Client: The site includes a leucine at the very end of the target, a HutD/Ves family protein. My binder is an antibody Fv.

Target: MKPEAAAPSSAASAAQVAVRRFEYAQLQAEPWANGNGITRTIARGSAAGHGEDTDWRVSLATLNTSARFSQFAGFERTFVLLDEGAVKLRSQEVRIDAQRGQPVHFSGDLDLWSTLSTAPVNALNVMTRRGRCGSSVSVLSGSSSIAAAPIRLLIGLSGQWSVRGGMLDGVLLGPLQGILIERSREPLDLVPLGAGAELISITIAPLSL

Starting design: VH: QVQLQESGPGLVKPSETLSLTCTVSGFSESSRGDHWVRQAPGKGLEWLGVIYNGVTTVYNTPFTSRLTISVDTSKNQFSLKLSSVTAADTAVYYCARGTFEEGEHWGQGTLVTVSS VL: EIVLTQSPDFQSVTPKEKVTITCRASQSVSSSLHWYQQKPDQSPKLLIKHASQSASGIPSRFSGSGSGTDFTLTINSLEAEDAATYYCQQSESLRVTFGQGTKLEIK

Predicted starting complex, target first:
């Protein structure tokens, strides 16, 4: 399925709604220099939506082995393990345990080592520049309504999901298929098409405080 | 609906530590900054600092040696400690939470007087 | 530190008039400039975020404009309830700063 941009009605000066569909296999794989993983960037942008600075980034990583986590100074991170197993993140002062489908939050300034219970595993990374923007990351298992936000990403984790509402009505998402939605003012309803379905909902918006 | 309420002693002696707690009611599952702002009588707003997502603190430069902001997630609270206070620290102290989903919320403010 | 300088410090205004308050930043803050209203004995209330976006529930007579270093808050057709002190605030830096404030009174 091709991404398509949807234009709002012919408002003269408003930034247009942008919609891009994606799936894991179509994302550009960027192997790590050490060979211990792969990163696929889904999207990045500025807090204002127009600048050249990267204030947020959403990516999928494949972790091939226990290793040191990259530091991203000045960013807040959310990590979601996508596969069965566990990932332990450790420093001298910090213990973070990640299990499938349970987001964990931490500072990108931390110098962490990962220990994998199984390998390889896939994980979602959501990063926002501290003080400029924030994110909300939820794993949904039942019918839900999500409010409008400047940046929304929906990523299937398991099963099939139907998106209801507006120009996206009837869009289907399976595992690791997703939609990036920018500048939409419309809420969306998300409906699982079977028991056990899971969907990751990500919203990103600039902060005033 | 998210609501914030400051609590703590209204009178603090010079050289002691000013300690305030902000209690947050209502739900927030999003990224957030939890801020302290003060206002001396008849003066403007002065930002003191923030704790992001209960983890990362940033303090206004004059306060880096005296200010601690911390959280107690089990009580849905964040706190301010300002050590070695003087009369110049007399102010109304506000807590505030900035979230993108639920907007920005302020407590009603609490006056703290530093006096012998 | 990013210093925000508001003008004027004080203005006495007649109802129904247009009021303009300016905020100048000591360095670019892009569009990360916000406006607050504070009435006596109340907490600050966010009016305009990100230079020009109205906060929820704010009357349409309030508008903001500008980018970079020069910003303006406009009140079209002032009402008596708008008597308050107004502050600009920047969030471009991790260390937030406020302007010194502009007090509006009704003649």
């Amino acid at each position: 399925m091709k991404p398509e941009a949807a234009a709002p009605s012919s408002a003269a000066s408003a930034a247009q709604v942008a919609v891009r569909r994606f799936e894991y296999a179509q994302l550009q794989a960027e192997p790590w220099a050490n060979g211990n993983g792969i990163t696929r960037t889904i999207a990045r942008g500025s807090a204002a939506g127009h600048g050249e600075d990267t204030d947020w980034r959403v990516s999928l990583a494949t972790l091939n082995t226990s290793a040191r986590f990259s530091q991203f100074a000045g960013f807040e991170r959310t990590f979601v393990l996508l596969d069965e197993g566990a990932v332990k993140l450790r420093s001298q002062e910090v213990r973070i345990d990640a299990q499938r489908g349970q987001p964990v939050h931490f500072s990108g300034d931390l110098d962490l080592w990962s220990t994998l219970s199984t390998a390889p595993v896939n994980a979602l990374n959501v990063m926002t520049r501290r003080g400029r923007c924030g994110s909300s990351v939820s794993v949904l298992s039942g019918s839900s309504s999500i409010a409008a936000a400047p940046i929304r990403l929906l990523i299937g984790l398991s099963g099939q999901w139907s998106v209801r509402g507006g120009m996206l009505d009837g869009v289907l998402l399976g595992p690791l298929q997703g939609i990036l939605i920018e500048r939409s003012r419309e809420p969306l309803d998300l409906v699982p098409l079977g028991a056990g379905a899971e969907l990751i909902s990500i919203t990103i918006a600039p902060l005033s405080l | 609906q998210v609501q914030l309420q400051e609590s703590g002693p209204g009178l603090v002696k010079p050289s002691e530590t000013l300690s305030l707690t902000c209690t947050v009611s209502g739900f927030s599952e999003s990224s957030r900054g939890d801020h302290w702002v003060r206002q001396a009588p008849g003066k403007g707003l002065e930002w003191l600092g923030v704790i992001y997502n209960g983890v990362t603190t940033v303090y206004n430069t004059p306060f880096t040696s005296r200010l601690t902001i911390s959280v107690d997630t089990s009580k849905n609270q964040f706190s301010l400690k300002l050590s070695s206070v003087t009369a110049a620290d007399t102010a109304v102290y506000y807590c505030a939470r900035g979230t993108f989903e639920e907007g920005e919320h302020w407590g009603q403010g609490t006056l703290v007087t530093v006096s012998s | 530190e990013i210093v925000l300088t508001q003008s004027p410090d004080f203005q006495s205004v007649t109802p129904k008039e247009k009021v303009t308050i300016t905020c100048r930043a000591s360095q670019s803050v892009s569009s990360s400039l916000h406006w607050y209203q504070q009435k006596p004995d109340q907490s600050p209330k966010l009016l305009i975020k990100h230079a020009s976006q109205s906060a929820s529930g704010i009357p349409s007579r309030f508008s903001g404009s500008g980018s970079g270093t020069d910003f303006t808050l406009t009140i079209n057709s002032l009402e008596a309830e708008d008597a308050a002190t107004y502050y600009c605030q920047q969030s471009e830096s991790l260390r937030v700063t406020f302007g010194q404030g502009t007090k509006l009174e009704i003649k």

Consultant: Every structure and outcome here is computed, not measured. Numbering is sequential along each chain; H: and L: mark the binder's heavy and light chains, and unprefixed residues are the target's. Each variant faces the incumbent, the best design so far.

Client: Up, down or flat: how does H:Thr99→Ile affect binding?

Consultant: Down, by prediction. The CDR-H3 threonine only grazes Leu207, yet isoleucine leaves no reliable pose. That light contact doesn't explain the loss.

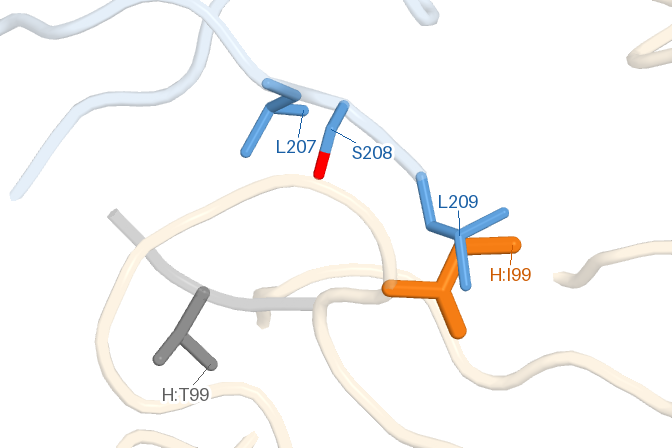
H:Thr99→Ile overlaid on the earlier pose near Leu207, Ser208 and Leu209, with the old side chain gray, the new orange and the target blue. Dashes in these pictures mark polar contacts in a single prediction; the discussion ignores those that don't recur across predictions.

Client: Does H:Thr56→Trp make it bind better?

Consultant: No, it is predicted to bind worse. In CDR-H2, threonine hydrogen-bonds to Glu76 and rests against Arg130; with tryptophan, placement is uncertain. The ring is probably too bulky here.

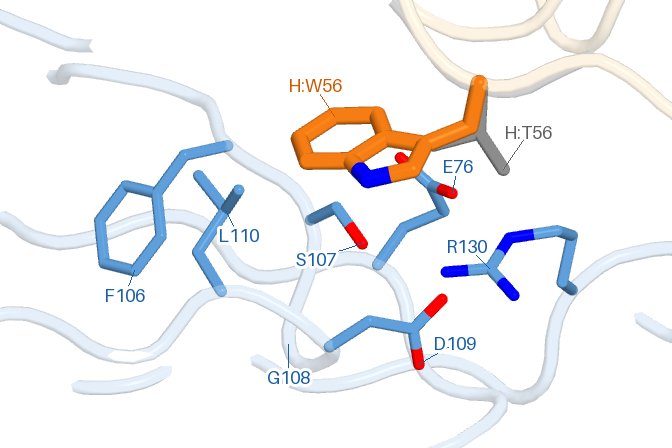
H:Thr56→Trp overlaid on the earlier pose near Glu76, Ser107 and Arg130.

Client: Does L:Val96→Leu gain or lose affinity?

Consultant: Neither; predicted affinity holds. Leucine extends from CDR-L3 to lie against the terminal Leu209, which valine only brushes, but brings no evident benefit. The starting design stays.

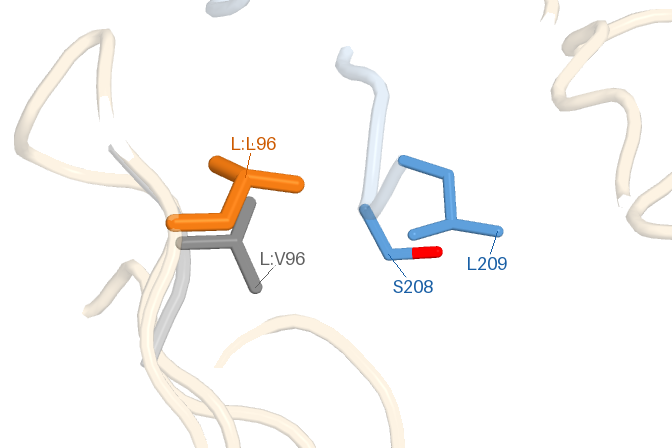
L:Val96→Leu beside Ser208 and Leu209.

Client: After H:Ser31→Trp, H:Gly98→Val and L:Glu92→Tyr, how well does it bind?

Consultant: It is expected to bind far better, and becomes the incumbent. In CDR-H1, tryptophan gives up serine's hydrogen bonds to Ser135, still covers Gly134 and Ser135, and reaches Leu207. H:Val98 sits against Leu209, which glycine hardly meets.

L:Tyr92 trades a salt bridge with Arg132 for packing and a backbone hydrogen bond there, and also bonds to Asp53. Fuller packing may explain the gain, but no single mutation can take the credit.

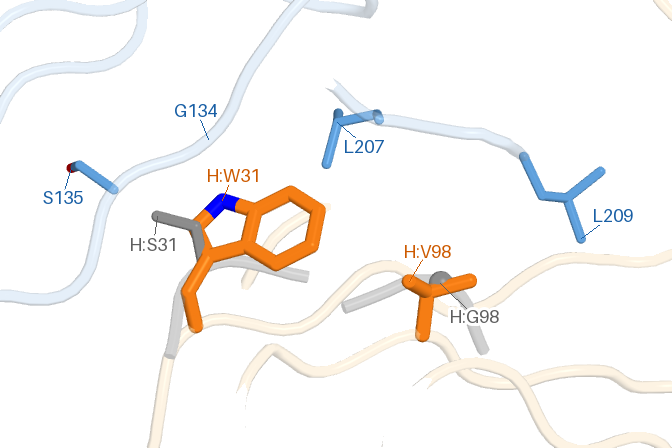
H:Ser31→Trp and H:Gly98→Val with Gly134, Ser135, Leu207 and Leu209.

Client: Up, down or flat for H:Val58→Gly, H:Phe100→Gln and L:Val96→Leu together?

Consultant: Sharply down in the prediction, with no dependable pose. In the incumbent, H:Val58 touches Arg130, L:Val96 meets Leu209, and H:Phe100 lies across strand residues Gly134 to Ser136, Thr203 and Ala205. Lost nonpolar contact is a plausible cause, though the effects can't be separated.

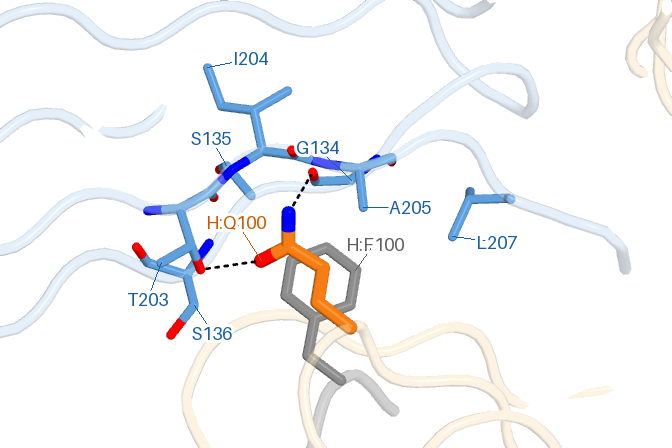
H:Phe100→Gln with Gly134 to Ser136, Thr203 and Ala205.

Client: Does H:Trp31→Leu improve binding?

Consultant: No, predicted binding is far worse. Tryptophan spans Gly134, Ser135 and Leu207, while the leucine variant can't be placed reliably. Hydrophobicity alone seems no substitute for the broad, flat ring, so tryptophan stays.

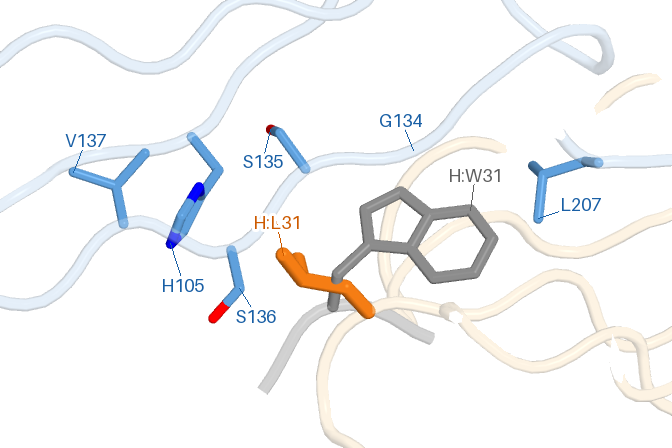
H:Trp31→Leu near Gly134, Ser135 and Leu207.

Client: Does H:Phe100→Val gain or lose affinity against the incumbent?

Consultant: It gains predicted affinity and is carried forward. Valine lets go of Ala205 but still covers Gly134 to Ser136 and Thr203. Nearby, H:Glu101 gains a hydrogen bond to Ser136 and H:Val98 reaches Leu207. A compact side chain may let CDR-H3 settle better against the strands.

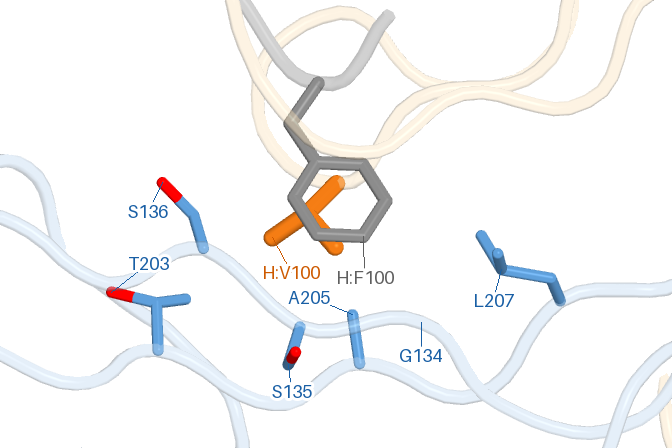
H:Phe100→Val with Gly134 to Ser136, Thr203 and Ala205.

Client: How well does it bind after H:Glu104→Thr?

Consultant: Far less well, the prediction suggests. The CDR-H3 glutamate hydrogen-bonds to Ser208 and leans on Leu209. Threonine loses that bond and merely skims Leu209, and the pose shifts. It is probably too short.

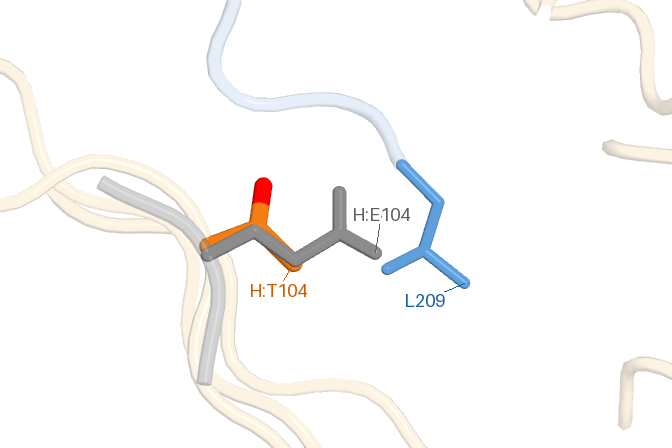
H:Glu104→Thr beside Leu209, with the old binder overlaid on the new pose.

Client: Up, down or flat with H:Tyr52→Asp?

Consultant: Far down, as modelled. The CDR-H2 tyrosine lies against Arg130 and hydrogen-bonds to the Gly131 backbone; aspartate yields no trustworthy pose. A negative charge near the arginine apparently can't replace the ring's reach and surface.

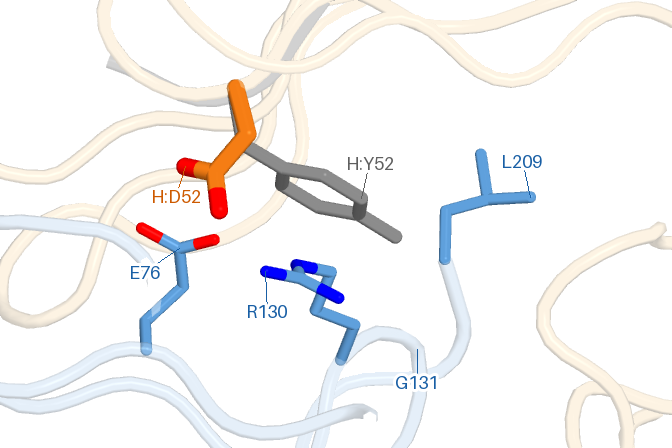
H:Tyr52→Asp overlaid on the earlier pose near Glu76, Arg130 and Gly131.

Client: Is binding better with H:Thr56→Gln?

Consultant: No, computed binding stays about the same. In this incumbent, threonine only brushes Glu76, Ser107 and Arg130. Glutamine hydrogen-bonds to Ser107 and presses on Arg130, but H:Tyr52 loses its bond to Gly131 and L:His50 its hold on Arg132. These changes may cancel, and threonine stays.

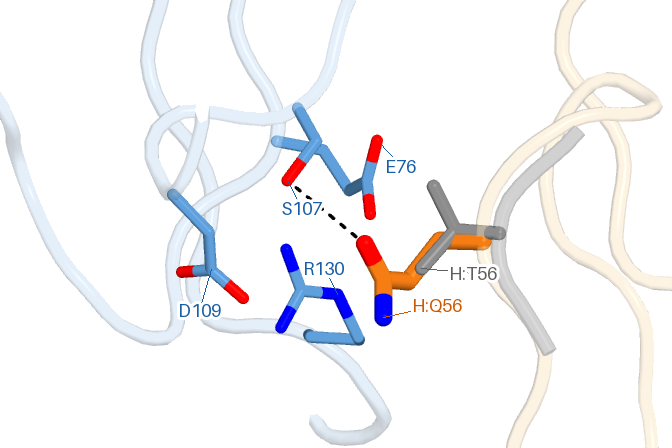
H:Thr56→Gln with Glu76, Ser107 and Arg130.

Client: Does L:Leu94→Glu gain affinity or lose it?

Consultant: It gains, by prediction, and becomes the incumbent. Leucine simply rests against Arg130, whereas glutamate forms a salt bridge from CDR-L3 to that loop residue. Charge pairing likely helps, perhaps along with H:Thr56 regaining its hydrogen bond to Glu76.

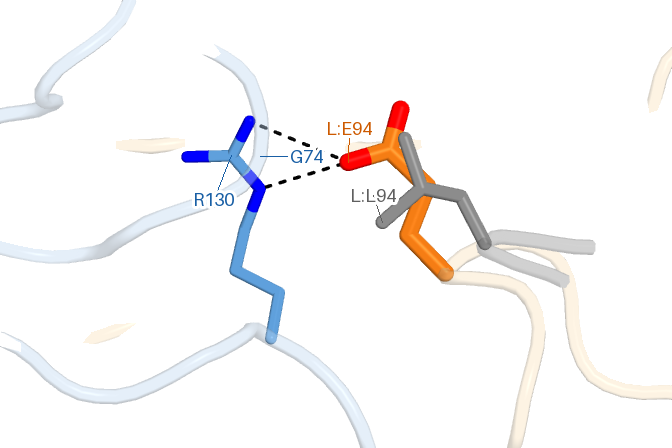
L:Leu94→Glu with Gly74 and Arg130.

Client: After L:Ser91→Gln, how well does it bind?

Consultant: It is expected to bind about as well as before. Serine touches Gly131 and hydrogen-bonds to its backbone; glutamine bonds to the Leu207 backbone instead. That looks like an even trade, and serine stays.

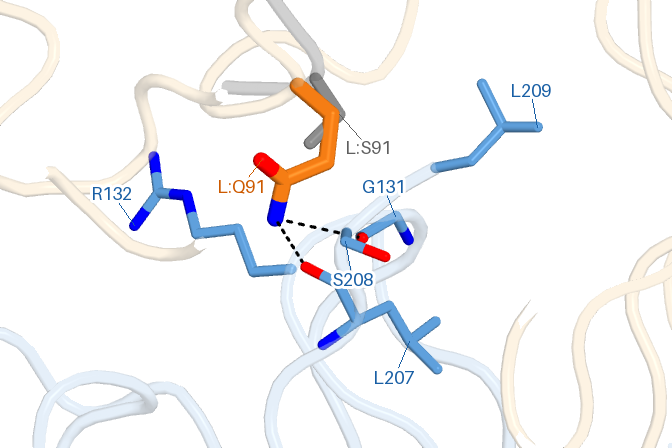
L:Ser91→Gln with Gly131, Arg132 and Leu207 to Leu209.

Client: Up, down or flat for H:Glu104→Gln?

Consultant: Up in the prediction, so it is kept. Glutamine preserves the Ser208 hydrogen bond but loses the packing against Leu209, while H:Glu101 gains a bond to Thr203. The amide has glutamate's reach without its charge, which may be more comfortable near the target's terminal carboxylate.

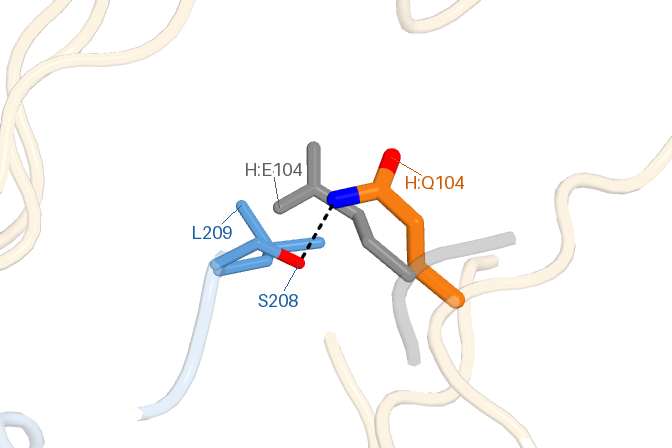
H:Glu104→Gln beside Ser208 and Leu209.

Client: Does L:Gln89→Leu make it bind better?

Consultant: No, modelled binding is about unchanged. This CDR-L3 position exchanges a hydrogen bond to the Ser208 backbone for nonpolar contact with Leu209, and L:Tyr36 picks up a bond to that backbone, perhaps compensating. Glutamine stays.

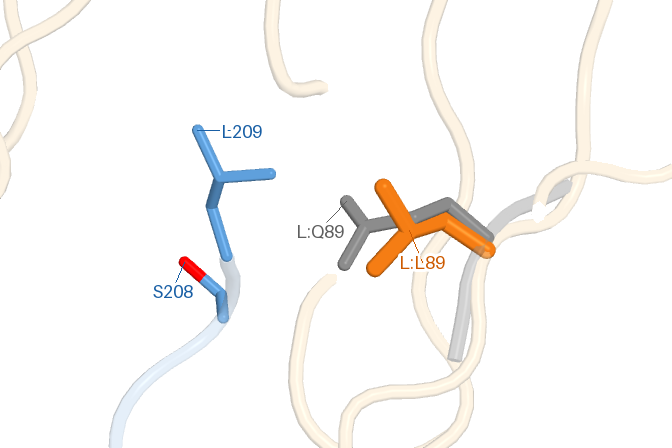
L:Gln89→Leu beside Ser208 and Leu209.

Client: Which design ranks highest overall?

Consultant: The one carrying H:Trp31, H:Val98, H:Val100, H:Gln104, L:Tyr92 and L:Glu94. It is predicted to bind far better than the start, with a confidently modelled interface.

Final design: VH: QVQLQESGPGLVKPSETLSLTCTVSGFSESWRGDHWVRQAPGKGLEWLGVIYNGVTTVYNTPFTSRLTISVDTSKNQFSLKLSSVTAADTAVYYCARVTVEEGQHWGQGTLVTVSS VL: EIVLTQSPDFQSVTPKEKVTITCRASQSVSSSLHWYQQKPDQSPKLLIKHASQSASGIPSRFSGSGSGTDFTLTINSLEAEDAATYYCQQSYSERVTFGQGTKLEIK

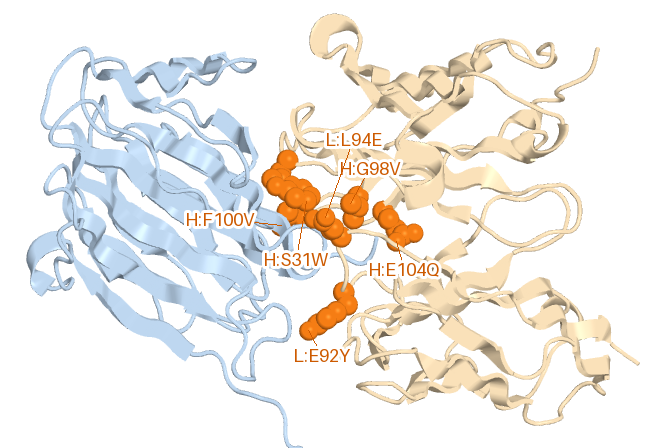
The whole final complex, target pale blue and binder pale orange, with side chains that differ from the start as orange spheres.

Client: So what does this target want from a binder?

Consultant: Over the strand from Gly134 to Ser136, the predictions favor a broad aromatic at H:31 and a compact nonpolar residue at H:100. Around Arg130, they favor tyrosine at H:52 and a negative charge at L:94. At the tail, they favor a long, neutral hydrogen-bonding side chain at H:104 for Ser208. H:Val98 and L:Tyr92 have support only as part of a group.

They argue against leucine at H:31, aspartate at H:52, great bulk at H:56, isoleucine at H:99 and shortening H:104 to threonine. Extra packing against Leu209 from L:89 or L:96 brings no predicted gain.